Mutations in an antibody Fv against a protein adenylyltransferase

The starting design is an antibody Fv that has no reliably predicted way of sitting on its target, a protein adenylyltransferase. All structures and binding effects here are model predictions, and experiments might show something different.

Target: MPPKNLTKNSILKLLNAHRTDFKQYSVKKLGLFGSYLNGKPKKNSDIDLFVELEKPTFDNYMELKFLLEGIFSRKIDLVTEGALKPALKYIKKEAAYAEVA

Starting design: VH: QVQLVQSGAEVKKPGASVKVSCKAFGYTPDDYAIHWVRQAPGQGLEWVGWIFPKRGKTKYAQKFQGRVTMTRDTSISTAYMELSRLRSDDTAVYYCARYVFEDGRVIARVWGQGTMVTVSS VL: DIQMTQSPSSVSASVGDRVTIACRASQDIAFQVNWYQQRPGKAPQLLIYAKDDLHSGVPSRFSGSGSGTDFTLTINSLQPEDFATYYCQQNKTGPPTFGGGTKLEIK

The two are predicted to dock like this:
Amino acid sequence: MPPKNLTKNSILKLLNAHRTDFKQYSVKKLGLFGSYLNGKPKKNSDIDLFVELEKPTFDNYMELKFLLEGIFSRKIDLVTEGALKPALKYIKKEAAYAEVA
Amino acid sequence: QVQLVQSGAEVKKPGASVKVSCKAFGYTPDDYAIHWVRQAPGQGLEWVGWIFPKRGKTKYAQKFQGRVTMTRDTSISTAYMELSRLRSDDTAVYYCARYVFEDGRVIARVWGQGTMVTVSS
Amino acid sequence: DIQMTQSPSSVSASVGDRVTIACRASQDIAFQVNWYQQRPGKAPQLLIYAKDDLHSGVPSRFSGSGSGTDFTLTINSLQPEDFATYYCQQNKTGPPTFGGGTKLEIK
């Protein structure tokens, strides 16, 4: 069920609870960044997630995005490793990673 | 090389429906989306929605929710956009565009030629 | 929805000129802006994605820059084929909204 008061910890808990659901989309890493990681989210802020996919297909990316939007009832900014600009490569190292199956 | 060919121009009365087709020719990888974008005369581009033909999933702009339906027939590599309860301000050129996943990014590589839909009494 | 505001709405310039087109997002979109060129009577064509990556086959006289909420498209040494309308588009979240367009006209 969609949580009313999303925090860093509640987001990570929900991601961990669904870790086996992500495996079908080849998720290798899934991590939180942005305002929810840094403690400055506005009401209904987009959830910023970084993902590494073992098989980065359009189907795997978009199906994962739809699943995540369903879990959180929020817009998801889902960023892949290939999409990182050099100035944003710190995200890969600084994200708070969920458990994966 | 993919090409997108759209159906011909349509003239409709207010309250009617229109269905525009978008057929892909050439090599077509299965892993893509079709977006629909419209442009009223002398105006800018407005996103209508998208469909992922492989699984038939759709998302529509809220403005069109309840009036637009996007479908596909994968056997003939064709996507469709149907807009109902037409109004005069739906007069526009309707484009389809094929988005692909390239270098970790979703980009529009190919556009159809556009379909003029005119709504007048 | 994220609003994209382009300026100017039109600009007159000569072949060989340098032109800069601005685009502002209503919220932080980091680098997630695309630029399109639309010649009269034609469909839009992708020029730039991810703020500054040139699409295949796009001449190097086109460049993009910016971050956060403020982005620019620059055309160095205008050519006759560059007289067109240019659109920015955000693709961070929600509907992938477009700016209002900038018409580039020959002087």

Residues are numbered sequentially along each chain, not by an antibody numbering scheme.

1. Heavy-chain Phe101Val replaces an aromatic ring in CDR-H3 with a small branched side chain. With the Fv unplaced, Phe101 has no contacts we can trust. The variant is a poorer predicted binder than the start. Its placement is also uncertain, so there is no structural explanation, and Phe101 stays.

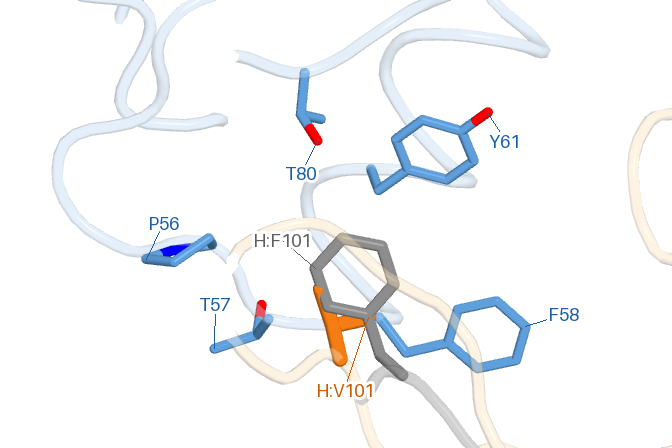
Heavy-chain Phe101Val, with the old side chain in gray, the new one in orange, and target Pro56, Thr57, Phe58, Tyr61 and Thr80 in blue. Throughout, dashed lines are the polar contacts of just the one model drawn; the text counts only contacts that most of the models share.

2. Heavy-chain Phe52Tyr adds a hydroxyl to a CDR-H2 ring whose partners are likewise undefined. Predicted affinity is far higher, and this becomes the best design so far. The Fv now has a definite position, with Tyr52 against target Phe58, Asp59 and Phe66 and hydrogen-bonded to target Asp59 and Glu63. This helical surface mixes aromatic and acidic side chains, and tyrosine probably suits it by offering something to both.

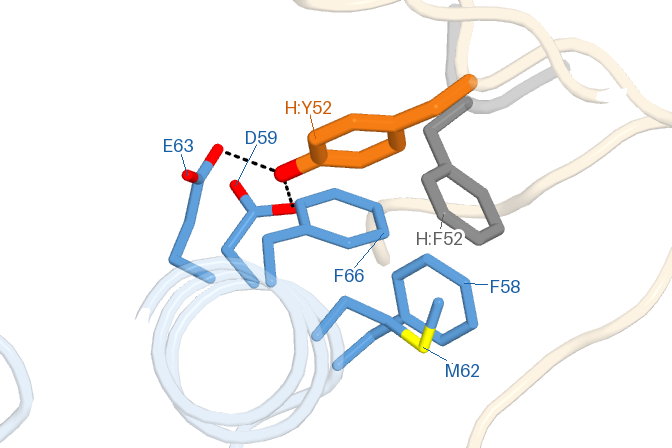
Heavy-chain Phe52Tyr beside target Phe58, Asp59, Met62, Glu63 and Phe66.

3. The next variant is heavy-chain Tyr52Ile/light-chain Thr93Arg. Tyr52 makes the contacts just described, while Thr93, in CDR-L3, hydrogen-bonds to target Asp46 and rests against it and target Lys75 and Asp77. The pair is predicted to weaken binding and is dropped. The Fv can no longer be placed reliably. Losing the tyrosine's ring and hydroxyl is a plausible cause, but the arginine's share cannot be separated.

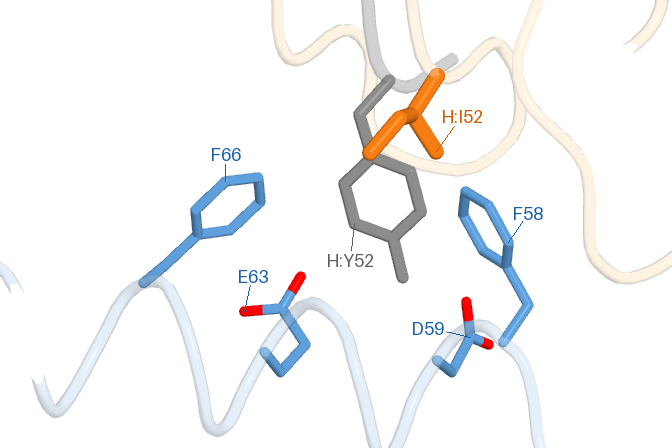
Heavy-chain Tyr52Ile with target Phe58, Asp59, Glu63 and Phe66.

4. Heavy-chain Asp31Glu/Arg55Asn changes two loops. Asp31, in CDR-H1, touches target Phe58 and the like-charged Asp59, and Arg55, in CDR-H2, forms a salt bridge with target Glu63. The variant is superior by the score, and both mutations are carried forward. Glu31 is still near the charge of target Asp59, but now hydrogen-bonds to the backbone there and at target Phe58. Asn55 makes a hydrogen bond in place of the salt bridge, and heavy-chain Tyr52 loses its packing against target Asp59. Glutamate's longer reach may be what helps, though neither mutation is tested alone.

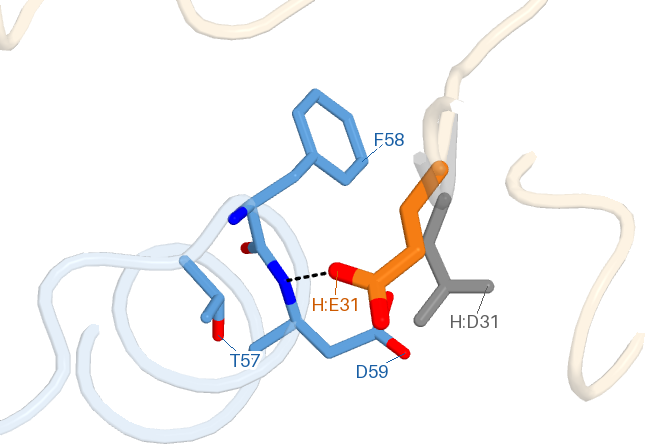
Heavy-chain Asp31Glu next to target Thr57, Phe58 and Asp59.

5. Light-chain Thr93Ser removes a methyl group from the residue lying against target Asp46, Lys75 and Asp77. Predicted affinity is lower than for the best design so far, so threonine stays. Serine keeps the hydrogen bond to target Asp46 but loses the packing, which suggests that the methyl fills useful space in this design.

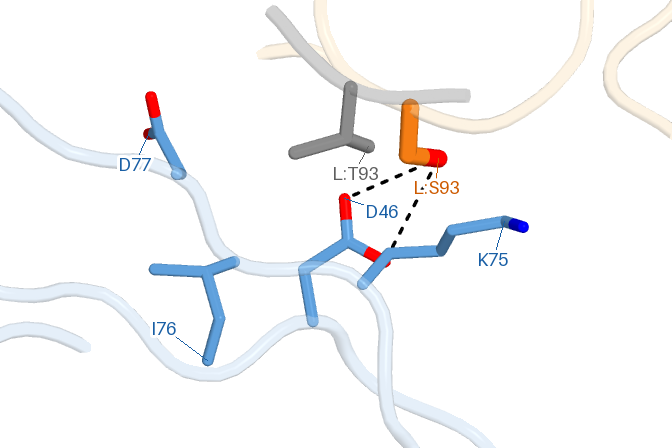
Light-chain Thr93Ser among target Asp46, Lys75, Ile76 and Asp77.

6. Light-chain Phe31Leu/Thr93Tyr shrinks a CDR-L1 residue that leans on target Lys85 and Leu88, and enlarges the threonine bonded to target Asp46. Together they are predicted to impair binding, and neither is kept. Leu31 retains the phenylalanine's partners, whereas Tyr93 touches only target Asp46, without the hydrogen bond. The lost contacts point toward position 93, but the leucine could also contribute.

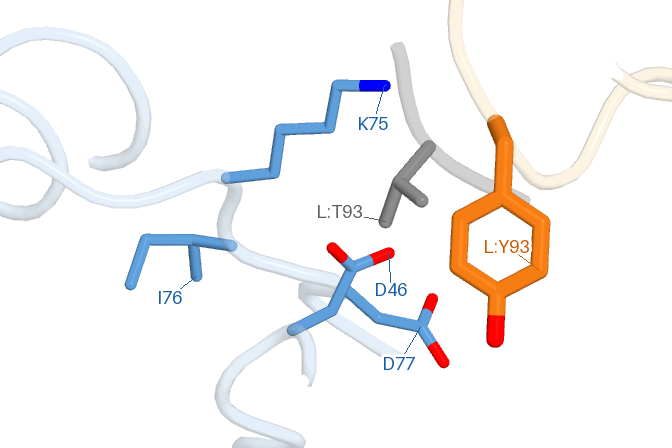
Light-chain Thr93Tyr with target Asp46, Lys75, Ile76 and Asp77.

7. Heavy-chain Phe101Ile alters the CDR-H3 ring that, in the best design so far, nestles among target Pro56, Thr57, Phe58 and Tyr61. The result is a much poorer predicted binder, and it is discarded. No dependable arrangement of the complex emerges. Isoleucine is hydrophobic too, so the site seems to need the broad, flat shape of a ring.

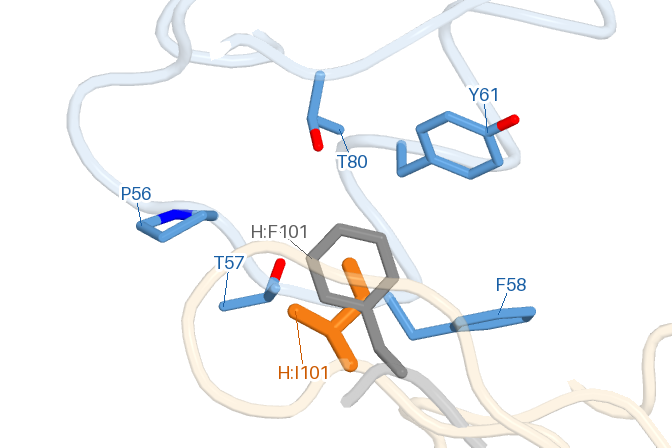
Heavy-chain Phe101Ile amid target Pro56, Thr57, Phe58, Tyr61 and Thr80.

8. Heavy-chain Gly104Tyr adds a large side chain where CDR-H3 makes only a backbone hydrogen bond to target Thr80. The mutation is predicted to strengthen binding and joins the best design so far. The backbone bond survives, and the new ring reaches target Pro56, Gly82 and Ala83. The gain likely comes from covering more surface while preserving the existing contact.

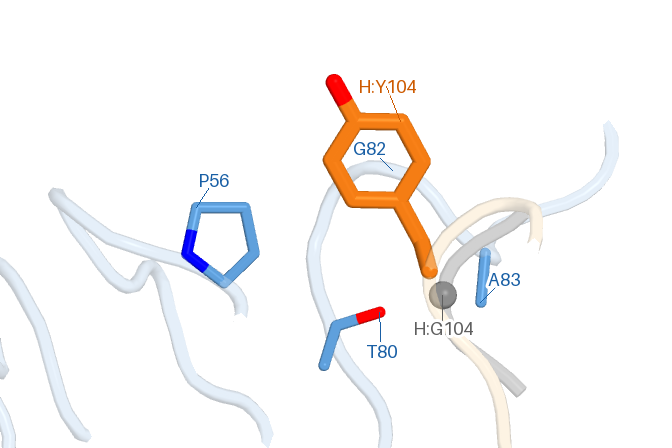
Heavy-chain Gly104Tyr beside target Pro56, Thr80, Gly82 and Ala83.

9. Light-chain Gly94Trp adds a large side chain where CDR-L3 just grazes target Lys75. Predicted affinity is far lower, and glycine is retained. Trp94 meets target Lys65 and makes a backbone hydrogen bond to target Lys75, but the heavy-chain contacts rearrange. Although heavy-chain Trp50, Lys54 and Asn55 pick up interactions, Tyr52 and Lys54 both let go of target Glu63. The indole may shift the Fv enough to spoil contacts worth more than those it adds.

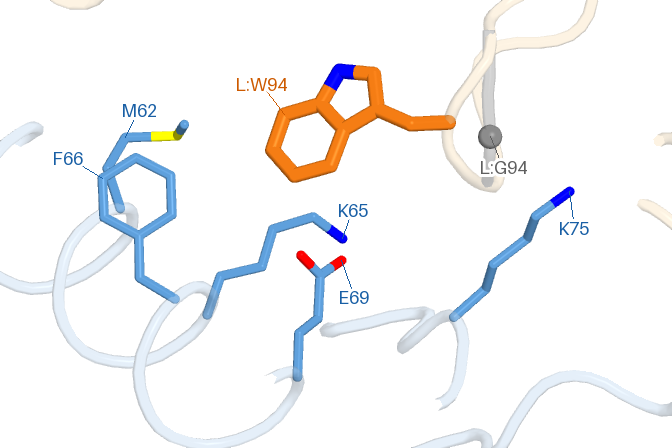
Light-chain Gly94Trp with target Met62, Lys65, Phe66, Glu69 and Lys75.

10. Heavy-chain Phe101Thr puts a small polar residue in place of the ring contacting target Pro56, Thr57, Phe58 and Tyr61. By the score this variant is far inferior, and it goes no further. The position of the Fv becomes uncertain. Presumably threonine, like valine and isoleucine, cannot reproduce the ring's fit against the target's aromatic residues.

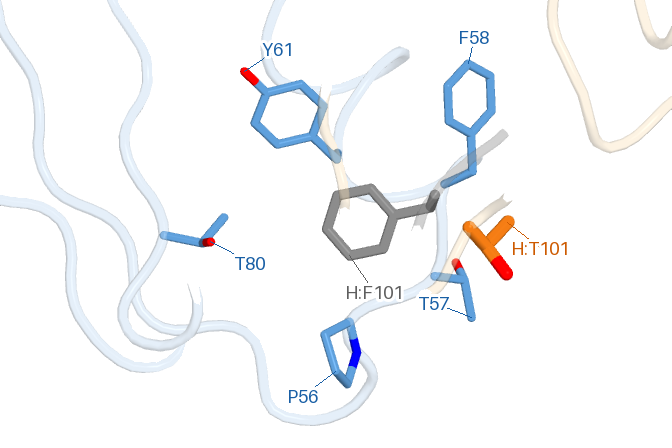
Heavy-chain Phe101Thr near target Pro56, Thr57, Phe58, Tyr61 and Thr80.

11. Heavy-chain Tyr52His substitutes a smaller ring for one that touches target Phe58, Glu63 and Phe66 and hydrogen-bonds to target Asp59 and Glu63. It is predicted to weaken binding greatly, so tyrosine stays. His52 still engages target Phe58 and Asp59, but not Glu63 or Phe66. Target Glu63 trades heavy-chain Lys54 for Asn55 and Lys57, and heavy-chain Trp50 meets target Met62. Histidine appears too short to span the patch, and the rearranged neighbours do not seem to compensate.

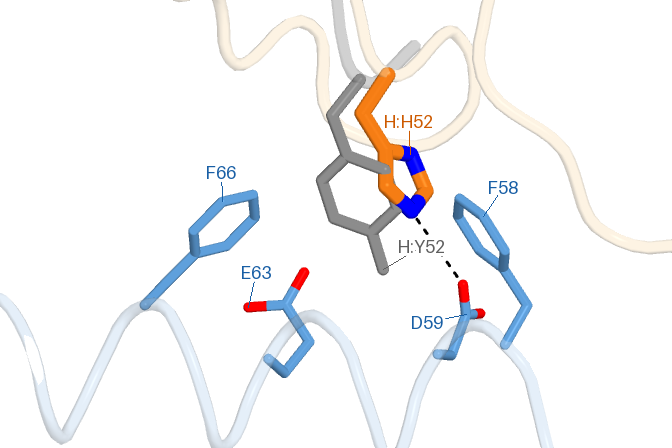
Heavy-chain Tyr52His alongside target Phe58, Asp59, Glu63 and Phe66.

12. Light-chain Thr93Ser comes up again, now in the design carrying heavy-chain Tyr104, where the threonine still contacts target Asp46, Lys75 and Asp77. Predicted affinity is essentially unchanged, and the best design so far keeps threonine. This time serine preserves packing against target Asp46 as well as the hydrogen bond, which may explain the milder result than in variant 5.

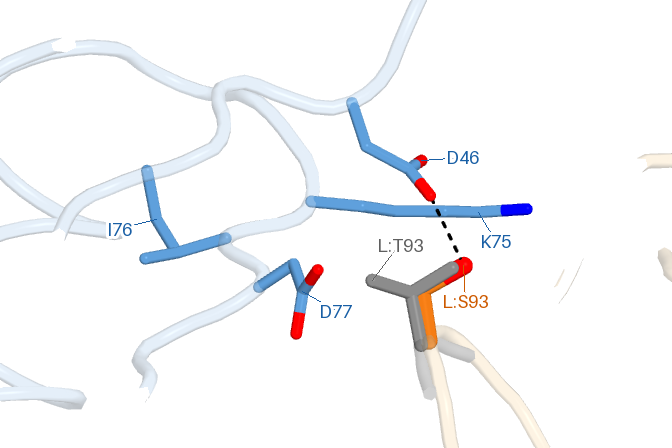
Light-chain Thr93Ser beside target Asp46, Lys75, Ile76 and Asp77.

13. Heavy-chain Lys54Tyr exchanges a CDR-H2 lysine, salt-bridged to target Asp59 and Glu63, for a neutral aromatic residue. The mutation is predicted to impair binding severely and is not kept. The modelled complex is too uncertain to read for new contacts. The likeliest cause is the loss of a positive charge facing the acidic side of the target helix, although the ring's bulk may also matter.

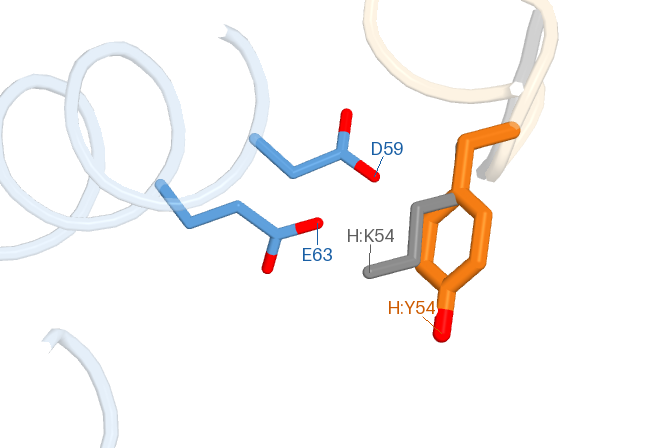
Heavy-chain Lys54Tyr, with the variant superimposed on the earlier design's pose, near target Asp59 and Glu63.

14. Heavy-chain Phe101Ile is repeated with Tyr104 now in the same loop, again replacing the ring against target Pro56, Thr57, Phe58 and Tyr61. Predicted affinity is much lower, and phenylalanine remains. Here the complex is defined well enough to inspect: Ile101 reaches target Phe58 and Tyr61 but misses Pro56 and Thr57. That supports the idea that a branched aliphatic side chain fills only part of the site.

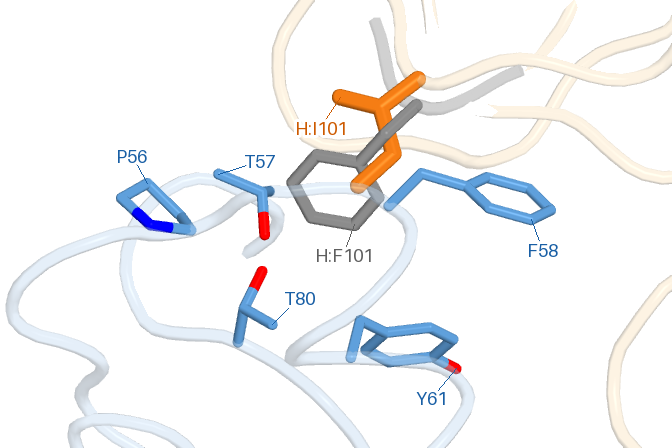
Heavy-chain Phe101Ile with target Pro56, Thr57, Phe58, Tyr61 and Thr80.

15. Heavy-chain Ala33Gly removes a CDR-H1 methyl group that rests on target Phe58. The variant is about level with the best design so far by the score, and alanine stays. Gly33 only brushes that ring, while heavy-chain Glu31 gains a hydrogen bond to target Thr57. Perhaps the methyl contributes little, or the new bond offsets its loss.

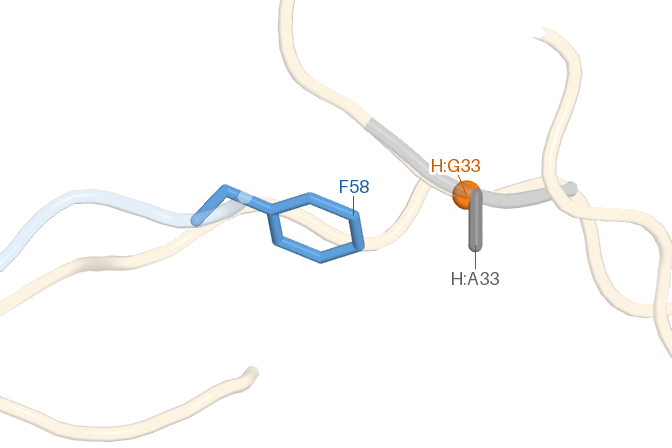
Heavy-chain Ala33Gly next to target Phe58.

16. Heavy-chain Tyr52Trp puts a larger ring where tyrosine lies against target Phe58 and Phe66 and bonds to target Asp59 and Glu63. This gives a poorer predicted binder, which is set aside. Trp52 touches all those residues and target Met62, yet hydrogen-bonds to none. Heavy-chain Trp50 and Lys54 gain some packing, but Lys54 loses its salt bridge to target Glu63. Broader contact apparently cannot replace the polar interactions.

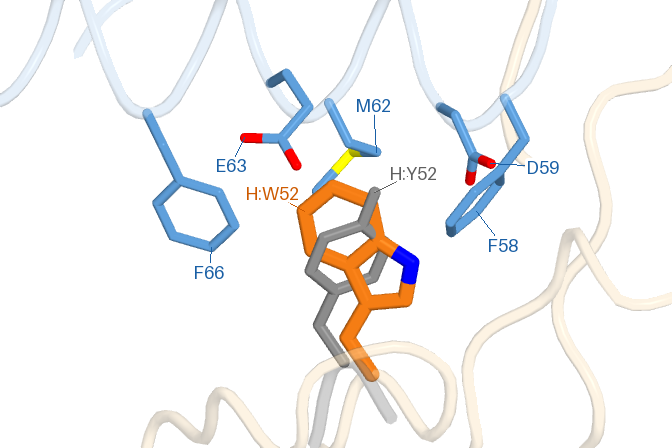
Heavy-chain Tyr52Trp among target Phe58, Asp59, Met62, Glu63 and Phe66.

17. Heavy-chain Tyr52Arg brings a positive charge to the same position, where tyrosine links target Asp59 and Glu63 with target Phe58 and Phe66. The variant is inferior by the score, and tyrosine is retained. Arg52 forms salt bridges with both acids and touches target Phe58, but misses Phe66. Target Glu63 also switches from heavy-chain Lys54 to Lys57. With lysines already nearby, another charge may add too little to pay for the lost aromatic contact.

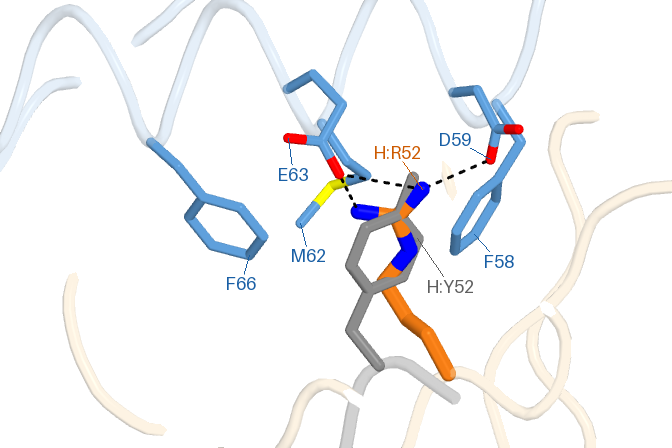
Heavy-chain Tyr52Arg with target Phe58, Asp59, Met62, Glu63 and Phe66.

The best design overall is variant 8, which carries heavy-chain Asp31Glu/Phe52Tyr/Arg55Asn/Gly104Tyr and an unchanged light chain. Its predicted affinity is far higher than that of the start, and its interface is modelled with confidence.

Final design: VH: QVQLVQSGAEVKKPGASVKVSCKAFGYTPDEYAIHWVRQAPGQGLEWVGWIYPKNGKTKYAQKFQGRVTMTRDTSISTAYMELSRLRSDDTAVYYCARYVFEDYRVIARVWGQGTMVTVSS VL: DIQMTQSPSSVSASVGDRVTIACRASQDIAFQVNWYQQRPGKAPQLLIYAKDDLHSGVPSRFSGSGSGTDFTLTINSLQPEDFATYYCQQNKTGPPTFGGGTKLEIK

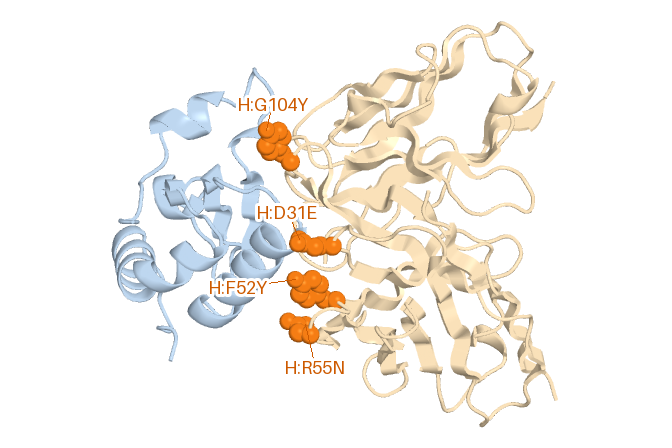
The whole final complex, with the target in pale blue, the binder in pale orange, and side chains that differ from the start as orange spheres.

The predictions favor a binder that matches both the aromatic and the acidic character of the target surface from Phe58 to Phe66. Heavy-chain position 52 does best with tyrosine, which combines ring contacts with hydrogen bonds to target Asp59 and Glu63; phenylalanine, histidine, tryptophan and arginine all fall short. Heavy-chain Lys54 supplies a positive charge for the same acids. Heavy-chain position 101 favors phenylalanine over valine, isoleucine or threonine for the site between target Pro56 and Tyr61, and tyrosine at heavy-chain 104 extends the interface toward target Gly82 and Ala83. Heavy-chain Glu31 and Asn55 are favored as a pair, although only Glu31 contacts the target in the final model.

The light chain provides a largely polar flank. Light-chain position 93 favors a small hydroxyl-bearing side chain facing target Asp46, with threonine the safer choice over serine. The model also pairs light-chain Asp52 and Asp53 with target Lys85, light-chain Lys92 with target Asp48, and light-chain Asp1 with target Lys75, though no variant tests these salt bridges.

The predictions argue against giving up the ring at heavy-chain 101, the hydroxyl at heavy-chain 52 or the lysine at heavy-chain 54, and against tryptophan at light-chain 94. Added bulk is favored where it reaches new target surface and leaves the contacts around target Asp59 and Glu63 intact.